# A nanobody against thioredoxin, side chain by side chain

The target was thioredoxin: MRELTLYNEDNFREIERHEGVAVVRFSAPWCPPCQMSEDIFNHFAEQIESDIKVGKVNVDLAPVLTTKYEIWGMPSVLMFKDGQLVQRIPGVKSAGFYQQALLELKKGQ

The starting nanobody, numbered sequentially along its chain, was: QLQLVESGGGLVQAGGSMRLSCAASRNIEYDGVGWHRQAPGKQRELVAKIIGKLLDYADSVKGRFTISRDNTKNTVYLQMNSLKVEDTAVYYCAAAEGLSGEWYWGQGTQVTVSS

This is the structural model for those sequences.
């Protein structure tokens, strides 16, 4: 099982300075859609390349990041390329949806 | 599916106060909810939002406006104090539904601030 890094304001620079692809899920433990979809995201994370950074943010513990990245609804999955936000996926989606979004990100450069 | 109905707008003198309400058709405790406004000839802009316990305000209204939520009434409020003529706009309630990722908007309520 792949263990996901918990990001906050103290370590999010690892994402913002990463040369390559990163995928970060914003959620909260009190959020029912987040609870119901956690296993879906974990399954997706197990299926992707090991050089892709994958992590999560608890919005209650990272208010500055939540504001900076304009998180409105939860869960939201953000995809970064070379430190830049390039894909925003709000709502509960299937693992296949995330896989397809990642594929399109790699194609579009 | 989610319906939002704004109320509380109207005419108010500069320096005055007004409270807007946004009644939702269901519990919105776990959604991102906020207020946008559109003044004549301007683009629609975010005024305030609430998600969980996090609050965010446009710089132009910080210290004057307060967003709050009453989950027992499925209602979000915007308390507007120290109103200025430039606050004149149609105010819209908006929600980002956590499950679907879809946006929902109310019909808007006019706020007019006279000097």
């Amino acid at each position: 099982m792949r263990e996901l890094t918990l990001y906050n304001e103290d370590n999010f620079r690892e994402i913002e300075r990463h040369e390559g692809v990163a995928v970060v899920r914003f959620s909260a433990p009190w959020c029912p859609p987040c609870q119901m979809s956690e296993d879906i995201f974990n399954h997706f994370a197990e299926q992707i390349e090991s050089d892709i950074k994958v992590g999560k943010v608890n919005v209650d513990l990272a208010p500055v990041l939540t504001t900076k990245y304009e998180i409105w609804g939860m869960p939201s999955v953000l995809m970064f390329k070379d430190g830049q936000l390039v894909q925003r996926i709000p709502g509960v989606k299937s693992a296949g949806f995330y896989q397809q979004a990642l594929l399109e990100l790699k194609k579009g450069q | 599916q989610l319906q939002l109905v704004e109320s509380g707008g109207g005419l108010v003198q500069a320096g005055g106060s007004m409270r807007l309400s946004c009644a939702a058709s269901r519990n919105i405790e776990y959604d991102g909810v906020g207020w946008h406004r559109q003044a004549p000839g301007k683009q629609r802009e975010l005024v305030a939002k609430i998600i969980g316990k996090l609050l965010d305000y446009a710089d132009s209204v910080k210290g004057r406006f307060t967003i709050s939520r009453d989950n027992t009434k499925n209602t979000v409020y915007l308390q507007m104090n120290s109103l200025k003529v430039e606050d004149t706009a149609v105010y819209y309630c908006a929600a980002a539904e956590g499950l679907s990722g879809e946006w929902y908007w109310g019909q808007g309520t006019q706020v007019t601030v006279s000097s």

All structures and outcomes here were computed, and none was tested experimentally.

## The CDR3 loop and its neighbours

We began with G98→I in the binder's CDR3, and the variant was predicted to be a far worse binder than the start. Glycine had just grazed target P33, M74, P75, G91 and V92. With isoleucine, no reliable pose emerged, suggesting little room for a side chain.

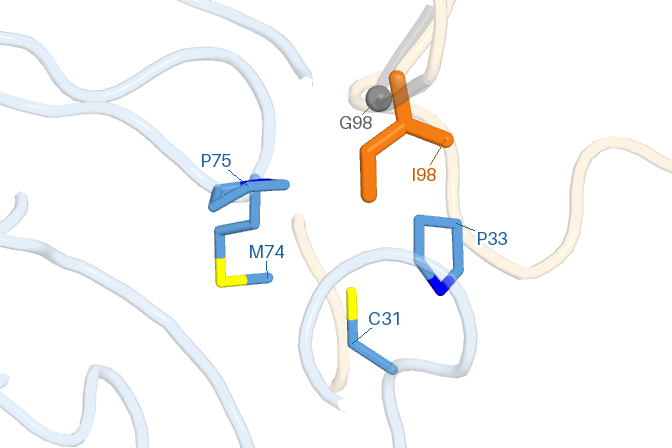
G98→I near target C31, P33, M74 and P75, with the old residue gray, the new one orange and the target blue. Throughout, dashed lines are the polar contacts of just the one model drawn; a bond that most other predictions lack is treated as absent in the text.

Next came S100→E, in summary a large predicted setback. Serine had lightly touched target P90, G91 and K93. You might expect glutamate to pair with that lysine, but the variant could not be placed confidently, leaving the cause unclear.

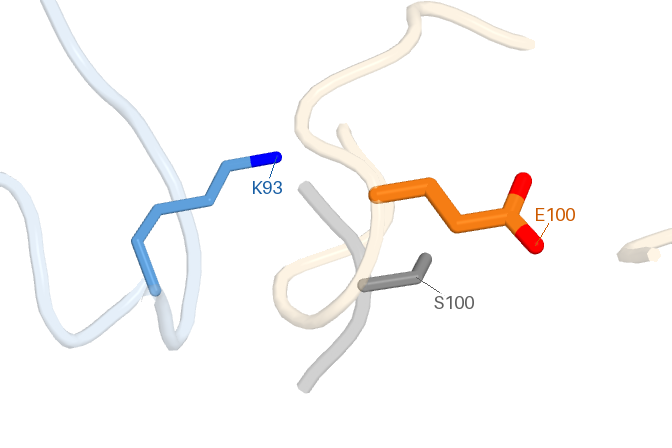
S100→E beside target K93.

The outcome of Y30→I + K49→V + G101→F was a large loss in modelled engagement. Binder Y30 had rested on target W30 and P32, while binder K49 had lain against target W72 and hydrogen-bonded to the I71 backbone, which valine's side chain cannot do. Binder G101 had skimmed target P90 and G91. No dependable pose remained, and no single replacement could be blamed.

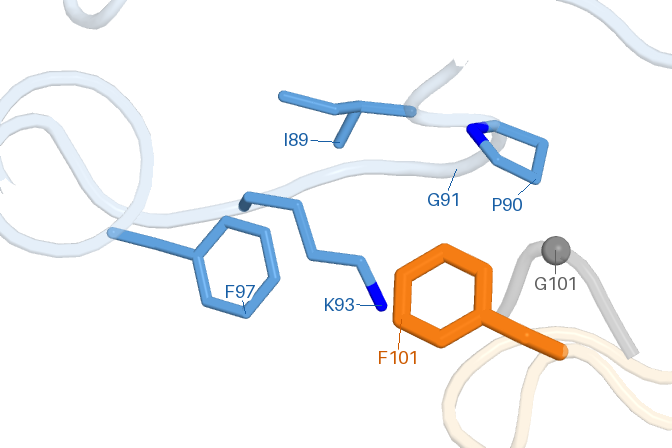
G101→F, overlaid on the earlier pose, near target P90, G91, K93 and F97.

The L54→I + E97→D + L99→W variant was a better predicted binder and became the current lead. Binder position 54 kept target V59, P63 and T66, and position 97 still had no stable contact. Tryptophan preserved leucine's contacts with target P33, M36 and V92, including the backbone hydrogen bond to V92, and its broad ring also reached P32. Binder I51 gained target I71 too. This step alone could not divide the credit.

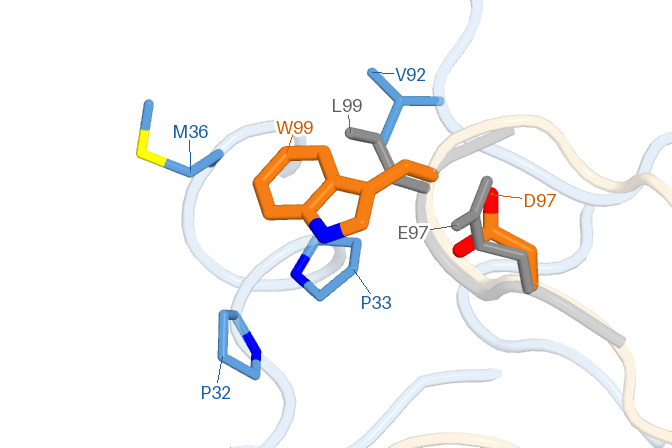
L99→W and E97→D, with target P32, P33, M36 and V92.

## CDR2 and the surrounding loops

On that new lead, I51→N amounted to a large computed setback. Isoleucine had nestled against target I71, W72 and M74, whereas asparagine hydrogen-bonded to the backbone of I71 and W72. Those bonds apparently could not repay the lost hydrophobic packing.

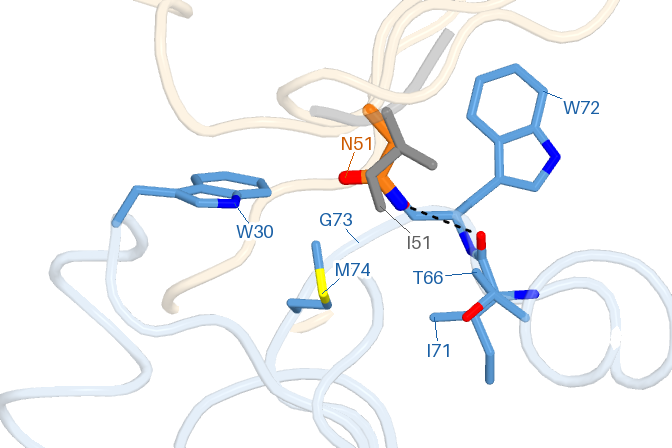
I51→N among target I71, W72, G73 and M74.

With Y30→R + G52→P + G98→A, predicted engagement fell sharply. The step removed the tyrosine lying on target W30 and P32, put a rigid proline near W30, and added a methyl group at binder position 98. Any of these might explain why no trustworthy pose was found.

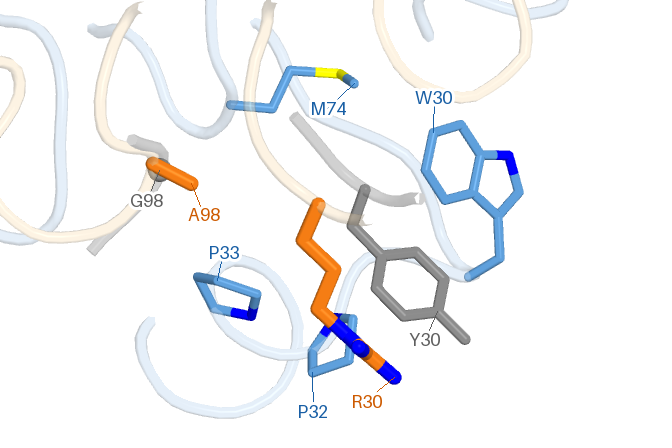
G98→A and Y30→R, with target W30, P32, P33 and M74.

The Y30→H + G52→I + D56→Y variant was expected to bind far worse than the current lead. Histidine retained target W30 and P32, isoleucine met target M74 where glycine had brushed W30, and position 56 still only grazed target T67. These contacts did not explain the drop.

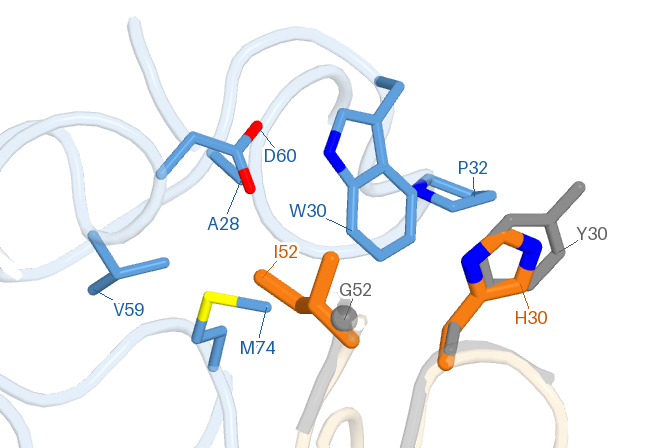
Y30→H and G52→I near target W30, P32 and M74.

For G52→K, the predicted verdict was a neutral change, and the lead stayed. Lysine leaned on target W30, which glycine had hardly reached, but binder I51 lost target I71. Perhaps the two effects cancelled.

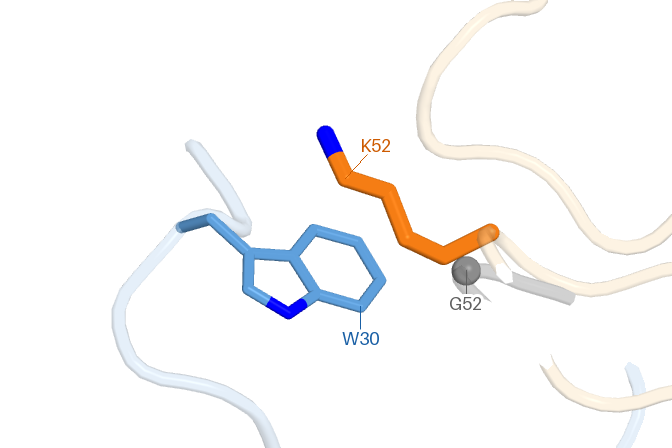
G52→K beside target W30.

## The hydrophobic contacts of CDR3 and CDR2

The outcome of W99→L was a loss in predicted engagement. Leucine kept target M36, V92 and the backbone bond, but gave up P32 and P33. This reversal isolated one of the earlier three replacements and suggested that tryptophan contributed, plausibly by covering those helical prolines.

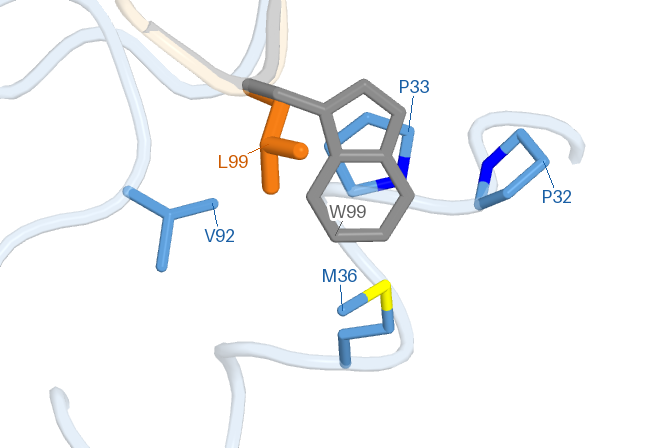
W99→L with target P32, P33, M36 and V92.

The I51→L variant was a better binder in the predictions and became the current lead. Leucine held on to target I71 and M74 while letting go of W72. The contacts alone did not explain the gain, though moving the side chain's branch point may have eased the fit.

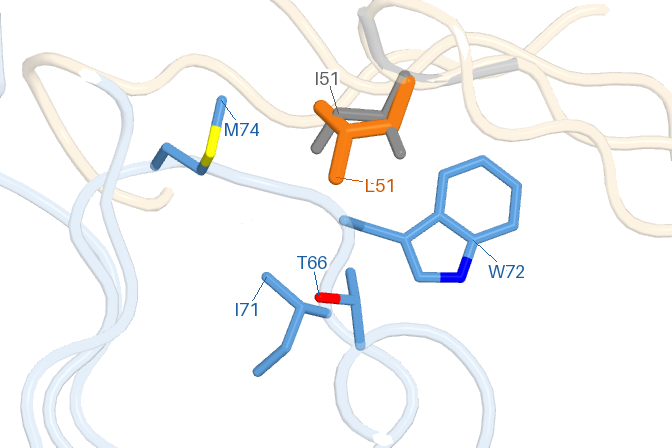
I51→L among target T66, I71, W72 and M74.

G98→F was, in short, a large modelled setback. In this lead, the glycine formed a backbone hydrogen bond with target V92. Phenylalanine lost that bond and pressed on target P33, while binder W99 lost target P32. The ring probably pushed the loop out of place.

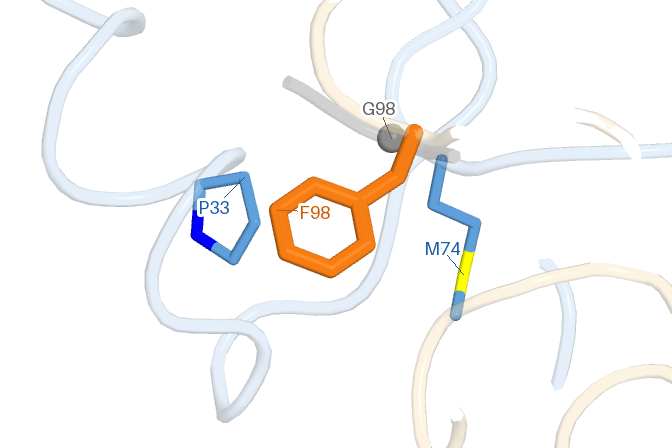
G98→F beside target P33 and M74.

For L51→F, the result was a steep loss of computed engagement. Phenylalanine added target T66, W72 and G73 to leucine's I71 and M74, but binder I54 came away from target V59. Touching more did not mean fitting better, and the ring may have wedged CDR2 aside.

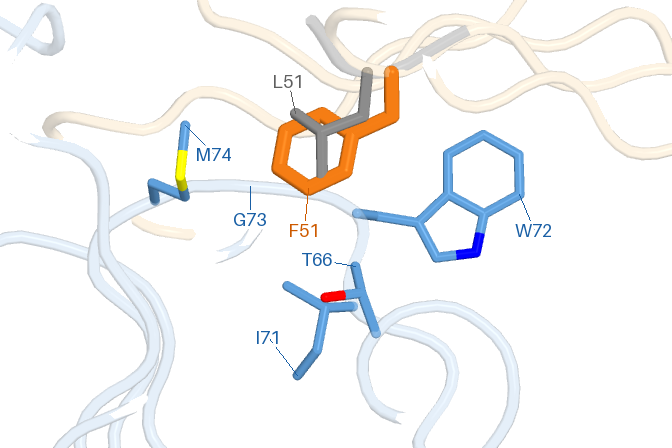
L51→F among target T66, I71, W72, G73 and M74.

## Around target W72 and the adjoining loops

The Y30→K + D31→F + A96→Y variant was predicted to bind far worse than the current lead. Binder A96 had sat against target W72, with binder D31 just brushing it. Two new rings might have crowded that tryptophan, or losing the tyrosine on target W30 and P32 might have mattered. Without a reliable pose, we could not tell.

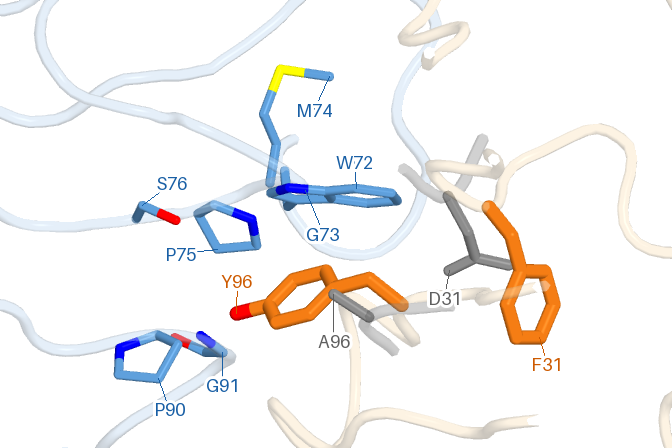
A96→Y and D31→F near target W72, G73, M74 and P90.

E29→D + G98→P + G101→D added up to a large predicted setback. Binder D29 now grazed target W30, and D101 met target P90 and formed a salt bridge with K93. Binder Y30 and L51 gained target C31 and W72, respectively. But with proline against target P33, binder positions 98 to 100 lost their backbone hydrogen bonds to target V92 and K93, and W99 left target P32. Those losses seemingly outweighed the new contacts.

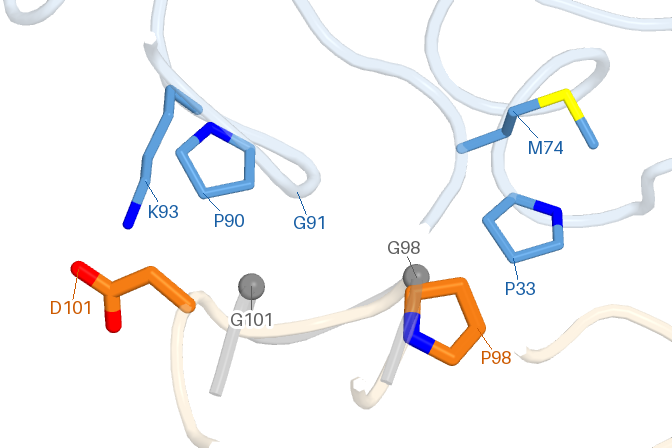
G98→P and G101→D, with target P33, M74, P90 and K93.

The outcome of Y30→V + K49→L + A96→M was a large loss in expected engagement. Valine kept target W30 and P32, and methionine reached beyond target W72 to G73 and P90. Leucine stayed on W72 but lacked lysine's hydrogen bond to the target I71 backbone, a plausible cause that was not tested alone.

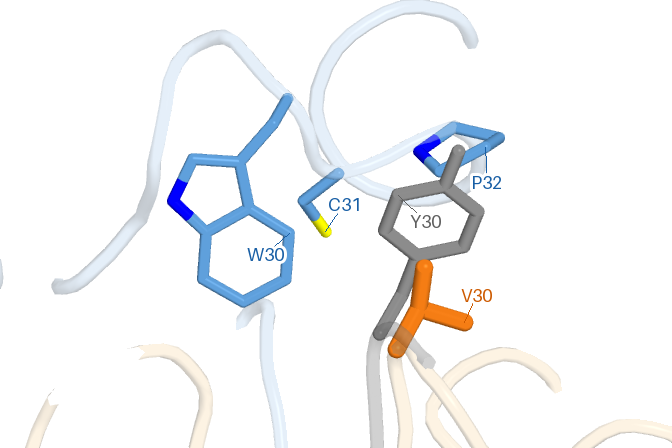
Y30→V beside target W30, C31 and P32.

G32→F, in CDR1, gave a far worse modelled binder than the current lead. Glycine's backbone hydrogen bond with target W72 gave way to side-chain packing. Binder H36 and K49 both lost W72, and K49 also lost its bond to target I71. The ring seemed to disrupt the pocket holding that tryptophan.

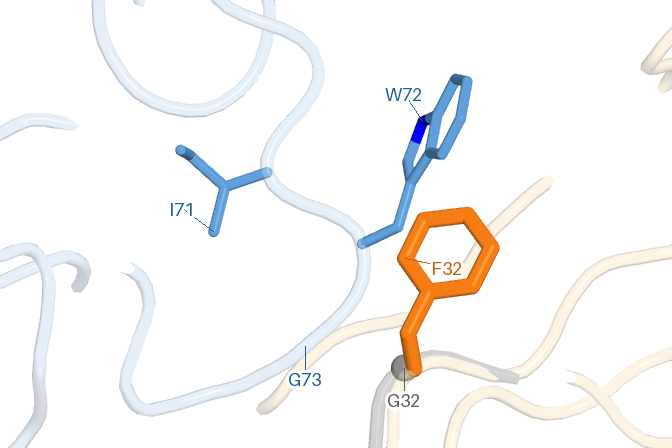
G32→F beside target I71, W72 and G73.

The summary for A96→Q was a predicted improvement, making it the current lead. Alanine had contacted only target W72. Glutamine kept that, reached G73 and P90, and hydrogen-bonded to the G73 backbone. Its length and amide tip probably suited this spot, where the target offered both a packing surface and a polar partner.

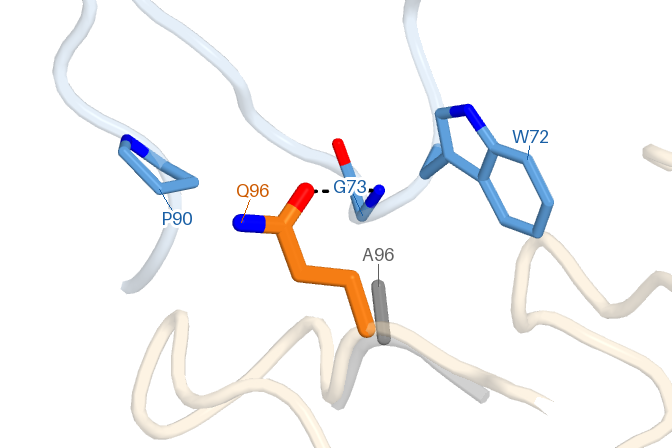
A96→Q with target W72, G73 and P90.

## CDR3 against the target helix

W99→M left predicted engagement about the same, so tryptophan stayed. Methionine lost target P32 but retained P33, M36, V92 and the backbone bond. Keeping P33 may have distinguished it from the leucine reversal, although leucine had reached P33 in the starting design.

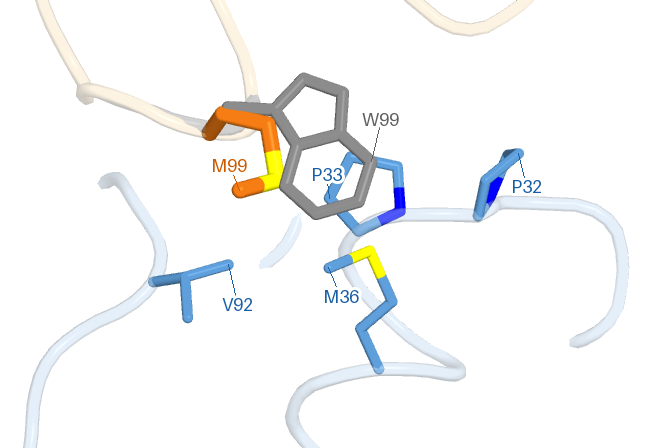
W99→M with target P32, P33, M36 and V92.

The Q96→K + G98→F + W99→Y variant was a far worse predicted binder than the current lead. Lysine kept only target W72, phenylalanine pressed on target P33, and tyrosine scarcely reached that proline. The hydrogen bonds to target G73, V92 and K93 vanished, though binder Y30 gained target C31. G98→F had been damaging alone, making it a likely contributor.

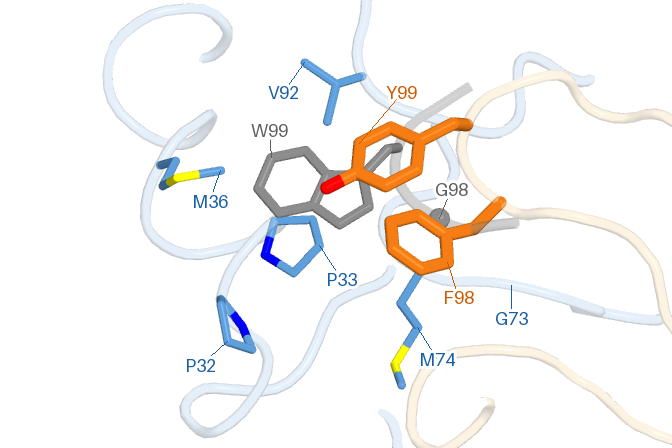
G98→F and W99→Y near target P32, P33, M36, M74 and V92.

## The interface as a whole

The best design carried I51→L + L54→I + A96→Q + E97→D + L99→W. It had a confidently modelled interface and was predicted to bind far better than the start.

Its sequence was: QLQLVESGGGLVQAGGSMRLSCAASRNIEYDGVGWHRQAPGKQRELVAKILGKILDYADSVKGRFTISRDNTKNTVYLQMNSLKVEDTAVYYCAAQDGWSGEWYWGQGTQVTVSS

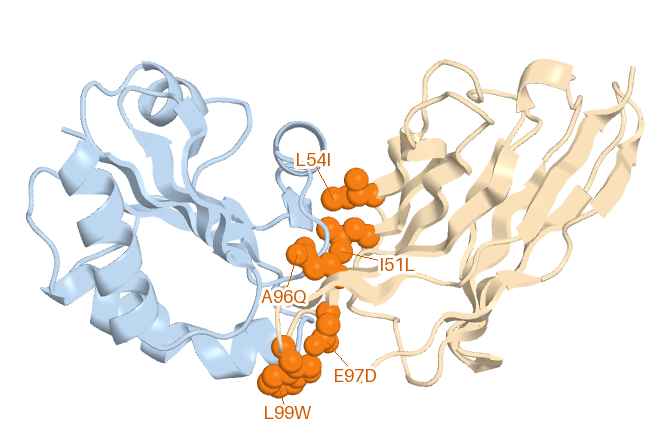
The final complex, with the target pale blue, the binder pale orange and side chains differing from the start as orange spheres.

So what did thioredoxin want? The predictions favored enclosing target W72 with binder H36, L46, K49, Q96 and W103, while binder G32, K49 and Q96 hydrogen-bonded to the backbone of that target loop. They favored a medium aliphatic side chain at binder position 51, with leucine the best tried, and tryptophan or methionine at 99 against target P33, M36 and V92. The best design also had Y30 on target W30 and P32, and I54 on target V59, P63 and T66, though neither binder position was varied alone.

The predictions disfavored bulk in place of binder G32 or G98, asparagine or phenylalanine at 51, and glutamate at 100. Above all, they argued against buying extra side-chain contact at the cost of hydrogen bonds to the target's backbone.